The target was a phospholipase/carboxylesterase/thioesterase domain-containing protein from Cyanobacteriota.

Its sequence: MSLRALSAGDSTADHLLILLHGWGANAQDVAGIAPYMQLDKYQMLFPDAPHAHKIANGMGAPNGRMWYALPDIFDFDQPFTHQADLQQSRQLLLDWITALPEKTGIPLGKTILGGFSQGGAMTLDIGMGLPVAGMMILSGYSHGPLVTPINPRPILLVHGRQDPVVPITQAHQNKAELGHLSVDVDYHEFNMGHEINLQVLEMAKNFCEKLCKN

The starting minibinder: MIKIYLKKVSPNKWEVIIERHGVKKEKYIEAKDLEEVKKKAYVLLYFFFGDSIFIGLNEEIEEHFEEE

Predicted starting complex, target first:
Amino acid sequence: MSLRALSAGDSTADHLLILLHGWGANAQDVAGIAPYMQLDKYQMLFPDAPHAHKIANGMGAPNGRMWYALPDIFDFDQPFTHQADLQQSRQLLLDWITALPEKTGIPLGKTILGGFSQGGAMTLDIGMGLPVAGMMILSGYSHGPLVTPINPRPILLVHGRQDPVVPITQAHQNKAELGHLSVDVDYHEFNMGHEINLQVLEMAKNFCEKLCKN
Amino acid sequence: MIKIYLKKVSPNKWEVIIERHGVKKEKYIEAKDLEEVKKKAYVLLYFFFGDSIFIGLNEEIEEHFEEE
């Protein structure tokens, strides 16, 4: 079974950008950044998470998707639970990403994996074991101790100081742990909440452009 | 446009109403002050409507505060 994905950008581009959406959002949501990025060297891919969005006591967001279910109150101080839906999403993402070089002609060494919020957590979860050119973690968190990367590659890590959904302490913990793993971390925090604004998008664009100059 | 209405109904109890594109969601929550209720309201926003990137990009949020 393969993930559904939307695409944007030039189908003849030499580089690939994959962006993973947040909890309850979808591929169409994150694909909306394409006009703001204008990355002429990149084809962009936006997969839908495999699970329909739902909440404990009712319907989830219309057309919403999730990588795995979250409780009504998500406590970042508790040990992360290994859930079957998370394991399914990991395997589907890994299978989908590793098949992309054959489908697109673009090697993983010219592919950037990124994500927002829950998509950022998925990026950290699976990306450390992939030979990707770099990763972008936007308002993300981790599913536990980070694993040693297969190849240390640049990671853009961006977070809002006033984020009420994913506390800034998650970004601080990720930055520190990545430093211990000898990862090149391009770390930025702003006076903002749980969001992606034009400043963040310009930073993400610059990160992508820097990685395709080599 | 997203509208968040924060109404203090008693000490430490607030009614939070969030409206997006004509759809209203509401919940009573406990919070000591305006700062705490605002944080919880933003969490509820994403809980009800999904964690959309556009909320910080091109969809404005209006906050309305009312004390009983």
């Amino acid at each position: 079974m393969s993930l559904r994905a939307l695409s944007a950008g030039d189908s003849t581009a030499d580089h690939l950008l994959i962006l993973l959406h947040g909890w309850g959002a979808n591929a169409q949501d994150v694909a909306g950044i394409a006009p703001y990025m204008q990355l002429d060297k990149y084809q962009m891919l936006f997969p839908d998470a495999p699970h329909a969005h739902k909440i404990a006591n009712g319907m989830g967001a219309p057309n919403g998707r999730m990588w795995y279910a979250l409780p009504d109150i998500f406590d970042f101080d508790q040990p992360f639970t290994h859930q079957a839906d998370l394991q399914q999403s990991r395997q589907l993402l890994l299978d989908w990403i590793t098949a992309l070089p054959e489908k697109t002609g673009i090697p993983l060494g010219k592919t950037i994996l990124g994500g927002f919020s829950q998509g950022g957590a998925m990026t950290l979860d699976i990306g450390m074991g992939l030979p990707v050119a770099g990763m972008m973690i936007l308002s993300g968190y981790s599913h536990g101790p980070l694993v040693t990367p297969i190849n240390p590659r640049p990671i853009l890590l961006v977070h809002g100081r006033q984020d009420p959904v994913v506390p800034i302490t998650q970004a601080h913990q990720n930055k520190a742990e990545l430093g211990h793993l000898s990862v090149d971390v391009d770390y930025h925090e702003f006076n903002m909440g749980h969001e992606i604004n034009l400043q963040v998008l310009e930073m993400a664009k610059n990160f992508c452009e820097k990685l395709c100059k080599n | 446009m997203i509208k968040i209405y924060l109404k203090k109904v008693s000490p430490n109890k607030w009614e939070v109403i969030i409206e997006r594109h004509g759809v209203k969601k509401e919940k009573y929550i406990e919070a000591k002050d305006l700062e705490e209720v605002k944080k919880k309201a933003y969490v509820l926003l994403y809980f009800f409507f999904g964690d959309s990137i556009f909320i910080g990009l091109n969809e404005e949020i209006e906050e309305h505060f009312e004390e009983e």

Nothing here was measured: every structure and every outcome came from a computational prediction.

The first design changed G to N at position 50 of the binder, a loop glycine that grazed the target's W23, G24 and A61. It ranked lower than the starting design, which remained the baseline. No reliable pose emerged for the mutant. Perhaps this loop needed glycine's small size or backbone freedom.

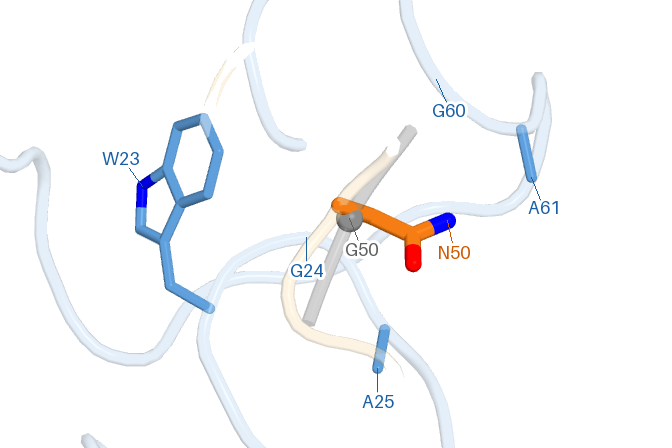
G to N at position 50, with the old residue gray, the new one orange, and target residues including W23, G24 and A61 blue. In every panel, a dashed line is a polar contact in that particular model; the text counts only contacts that most of the models share.

Next came N to R at position 58, where the loop asparagine brushed the target's Y36. The ranking hardly moved, and the baseline stayed. Arginine formed a hydrogen bond to Y36, so an added bond alone was apparently no guarantee of a gain.

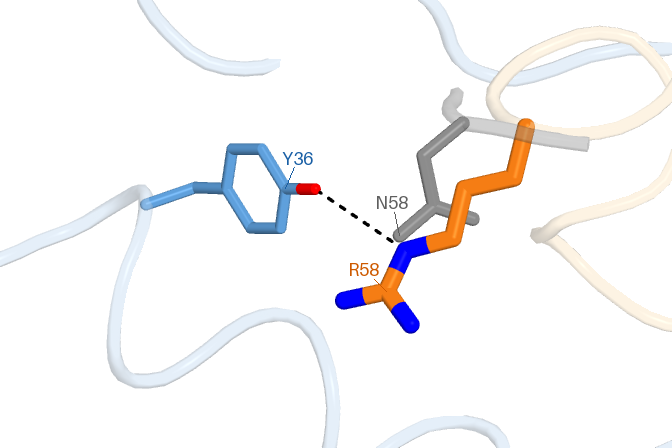
N to R at position 58, beside target Y36.

The third design combined D to E at position 51, S to D at position 52 and L to F at position 57. The binder's D51 had rested against target G22, W23 and F116, hydrogen bonding to S117, H194 and the W23 backbone. Its neighbor S52 bonded to target D29, while L57 lay against target Y36, N197, L198 and L201. The combination was computed to be strongly unfavorable and was dropped. The binder could no longer be placed with confidence. An acid facing D29 may have been repelled, or the larger side chains may not have fit.

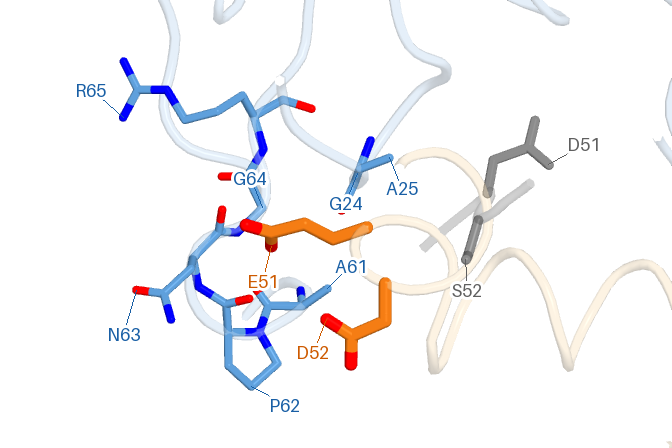
D to E at position 51 and S to D at position 52, laid onto the earlier pose, with target residues including G24, A25 and R65.

In the first helix, Y to F at position 46 was paired with F to M at position 47. The tyrosine had touched target V165 and H194, bonding to the latter's backbone, and the phenylalanine had met target W23, I55 and D72. The modelled interface improved, making this the baseline. F46 kept both neighbors without the hydrogen bond, and M47 kept W23 and D72. Shedding a hydroxyl that is costly to bury, or gaining a flexible side chain, could have helped.

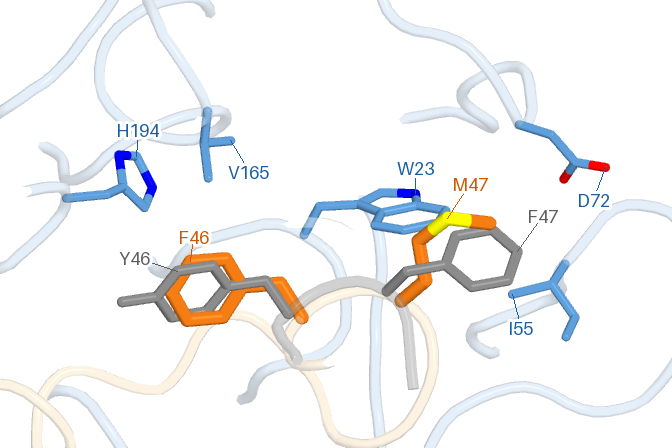
Y to F at position 46 and F to M at position 47, with target W23, I55, D72, V165 and H194.

Then came L to A at position 44, N to Q at position 58 and E to P at position 60. Of the old residues, only N58 reached the target, lightly, at Y36. This design ranked higher, and all three mutations were carried forward. Their own contacts were unchanged, but the pose shifted. Binder K25 and F49 met target M59, and D51 gained a bond to the target's W23 backbone, while binder V43 left V165 and I53 left D29. The benefit was probably indirect, and no single mutation could be credited.

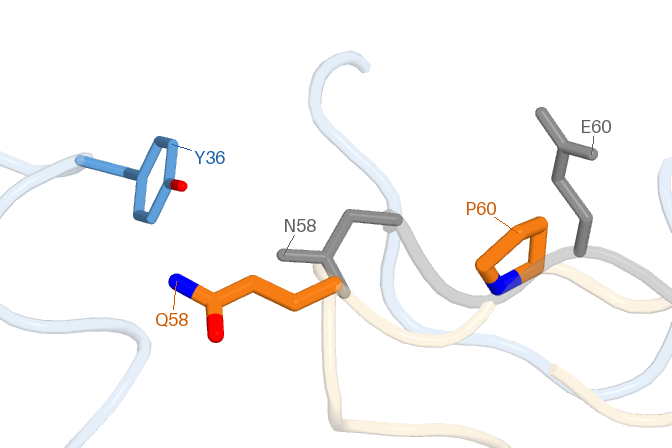
N to Q at position 58 and E to P at position 60, with target Y36.

The sixth design made V to I at position 37, Q to I at position 58 and E to Q at position 68. Q58 had skimmed target Y36, and the others had no lasting contact. The modelled interface deteriorated sharply, so the baseline held. Contacts at the mutated sites stayed the same, yet the binder moved. Its F46 traded target W23 and L70 for H194, F49 left target M59, and I53 returned to target D29. The lost hydrophobic packing may explain the drop.

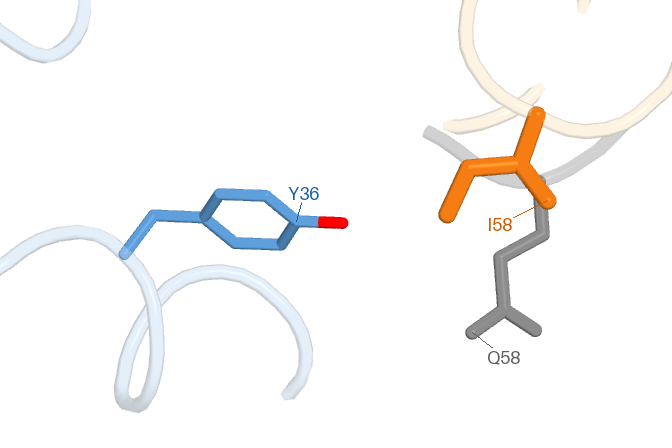
Q to I at position 58, beside target Y36.

F to V at position 49 replaced a ring lying against target M59 and G60. This was computed to be unfavorable and was not kept. Valine reached only M59. New contacts appeared elsewhere with target N57 and M59, but binder D51 lost a bond to the W23 backbone, and S52 and F54 lost some packing. The larger ring may have helped seat that stretch.

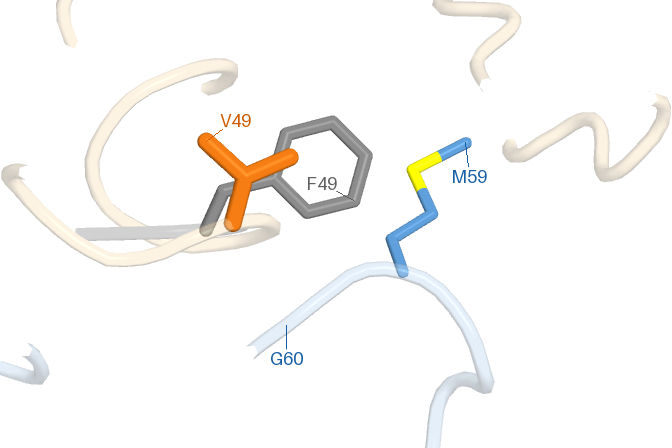
F to V at position 49, with target M59 and G60.

Another design joined G to S at position 50 with S to A at position 52. The glycine had grazed target W23 and G24, while the serine touched target A25 and bonded to D29. It ranked far lower and was set aside. As with asparagine at position 50, no dependable pose was found. That again suggested a need for glycine, though losing the S52 hydroxyl may have contributed.

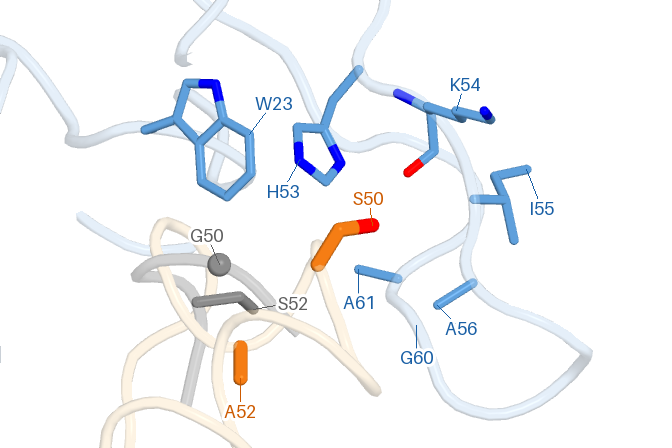
G to S at position 50 and S to A at position 52, laid onto the earlier pose, with target residues including W23, G60 and A61.

I to A at position 53 trimmed a second-helix residue that by now had no persistent target contact. The mutation was computed to be favorable and entered the baseline. Alanine made no contact either, while binder K25 and F49 left target M59, and binder I55 left target I196. The contacts did not explain the gain, although alanine's preference for helices might.

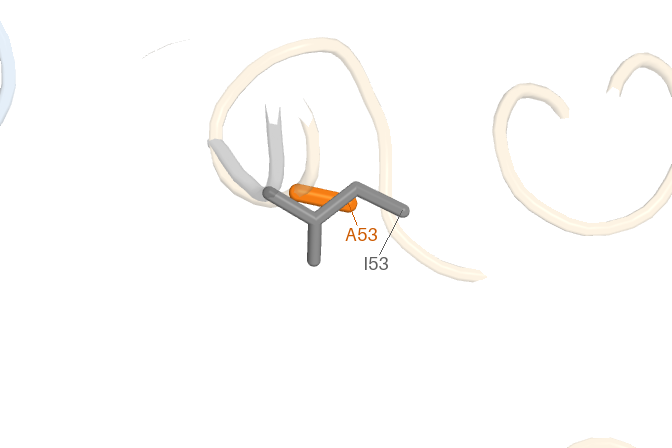
I to A at position 53, with no target residue close enough to draw.

The tenth design carried Y to F at position 42, F to D at position 54 and I to N at position 55. Y42 had leaned on target P164. F54 had met target F116 and H194, with a backbone bond to I196, and binder I55 had met target D29 and F116. The result ranked far below the baseline and was discarded. In a shifted pose, F42 touched P164 and V165, but D54 held no contact and N55 only brushed D29. Making the hydrophobic pair beside F116 polar was the likeliest cause.

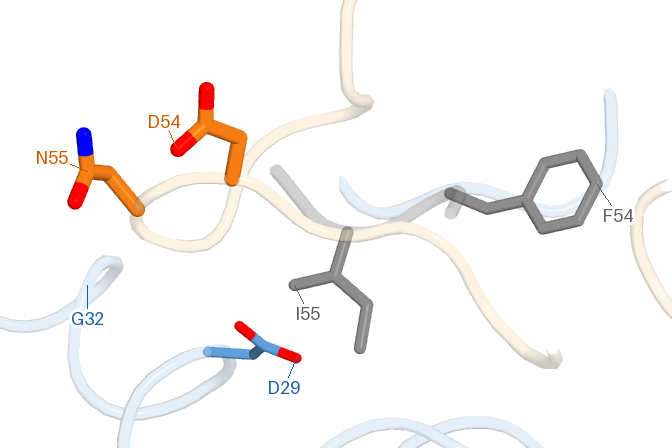
F to D at position 54 and I to N at position 55, with the old binder laid onto the new pose, near target D29 and G32.

Next were Y to R at position 42, F to Y at position 46 and D to S at position 51. On the target, Y42 had touched P164, F46 had met W23, L70 and V165, and D51 had bonded to W23, S117 and H194. Together these were computed to be highly unfavorable, and none was retained. R42 merely grazed P164 and V165, binder K39 left P164, and Y46 added contact with H194. S51 kept its bonds to W23 but lost those to S117 and H194, suggesting that the carboxylate mattered, although it was not tested alone.

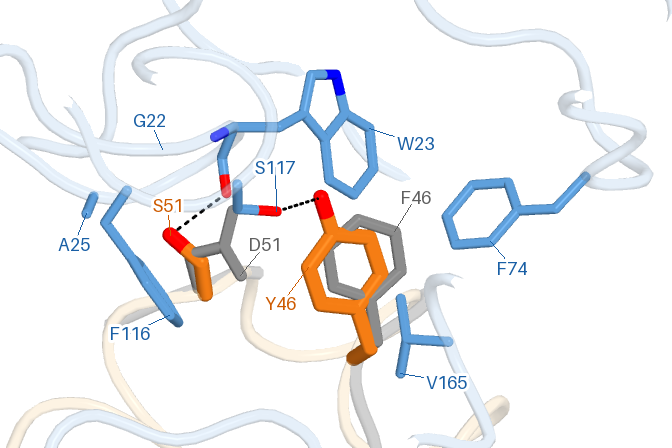
D to S at position 51 and F to Y at position 46, with target residues including W23, F116, S117 and V165.

V to I at position 23 came with Q to P at position 58. The valine, on the third strand, had no stable contact, whereas Q58 by now bonded to target Y36. The modelled interface deteriorated, leaving the baseline in place. Binder I23 reached target M59 and G60, but P58 lost Y36. Proline's rigid backbone and lack of a polar group may have outweighed the new packing.

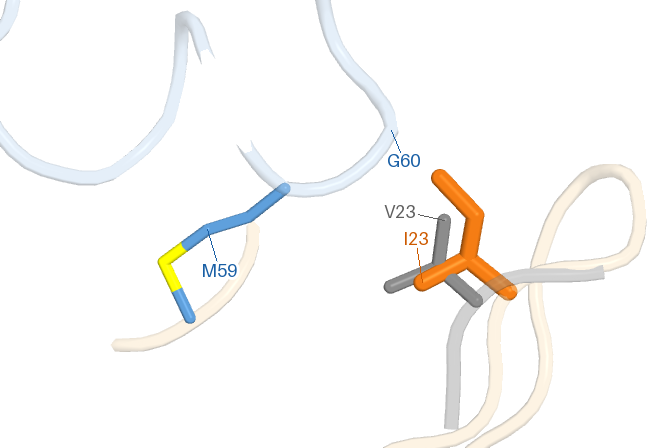
V to I at position 23, with target M59 and G60.

M to N at position 47 altered the side chain resting on target W23 and D72. It ranked lower, so methionine stayed. Asparagine only skimmed target W23 and I55, and binder Y42 left P164, though K25 regained M59. A short polar amide probably covered the tryptophan less well than methionine or phenylalanine had.

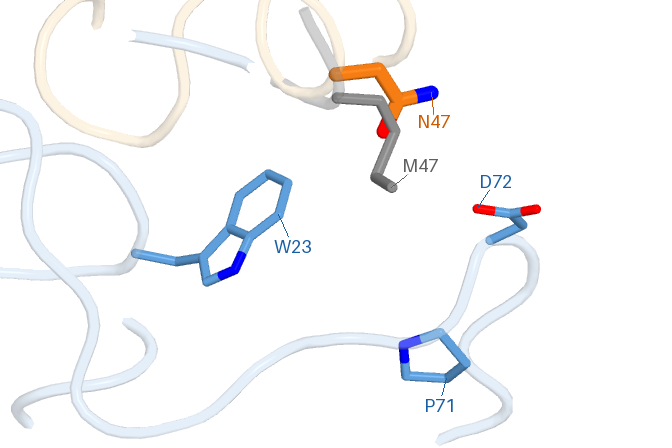
M to N at position 47, with target W23, P71 and D72.

I to T at position 17 changed a second-strand residue with no regular target contact. The effect was computed to be about neutral, and the baseline was kept. Threonine also stayed clear of the target, presumably why little changed.

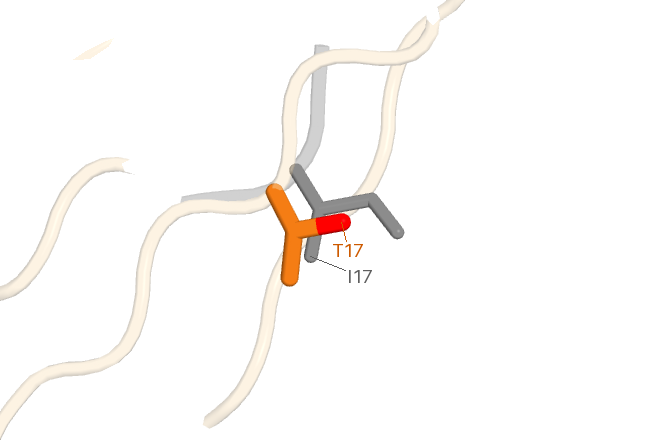
I to T at position 17, with no target residue near enough to show.

F to Y at position 46 was then combined with S to I at position 52. F46 had lain against target W23, L70 and V165, and S52 against target A25. The pair ranked lower and was not adopted. Y46 bonded to the H194 backbone but left W23 and L70, while I52 made slight contact with target D29 and F116. As the pose shifted, binder A53 gained contacts, but Y42 lost P164 and F54 lost F116 and H194. Either mutation could have displaced that aromatic packing.

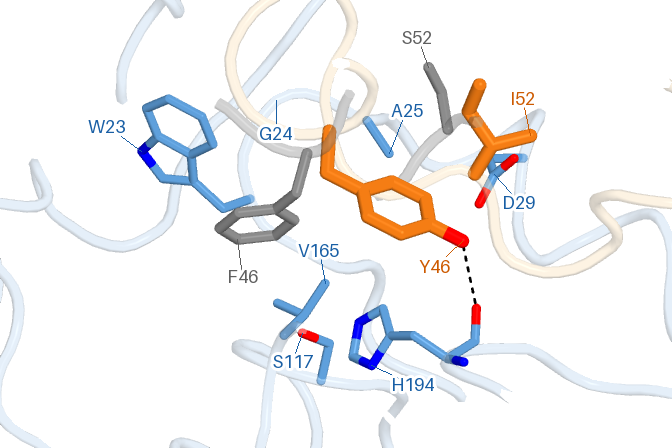
F to Y at position 46 and S to I at position 52, with target residues including W23, A25, D29 and H194.

The best design was therefore the ninth, which ranked far higher than the start and carried A44, F46, M47, A53, Q58 and P60.

Its sequence: MIKIYLKKVSPNKWEVIIERHGVKKEKYIEAKDLEEVKKKAYVALFMFFGDSAFIGLQEPIEEHFEEE

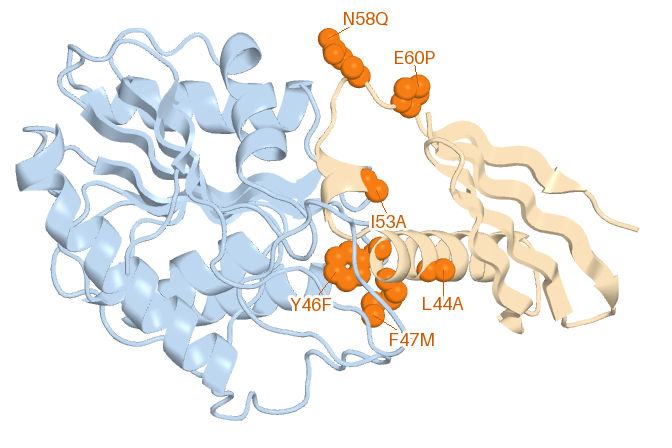
The final complex, with the target pale blue, the binder pale orange, and side chains that differ from the start as orange spheres.

So what did this target want? The predictions favored an aspartate at binder position 51, bonding to target S117, H194 and the W23 backbone, with glycine before it and serine after. Around it they favored hydrophobic side chains: F46 and M47 on target W23, F54 and I55 on target F116, and L57 near target Y36 and L198. Binder K39, Y42 and V43 covered target P164. Phenylalanine was preferred over valine at 49 and alanine over isoleucine at 53, and a polar residue appeared to suit 58. The predictions argued against asparagine at 47 or 50. Less certainly, since these mutations came in combinations, they also argued against replacing D51 or S52, restoring tyrosine at 46, making 54 and 55 polar, or putting isoleucine or proline at 58.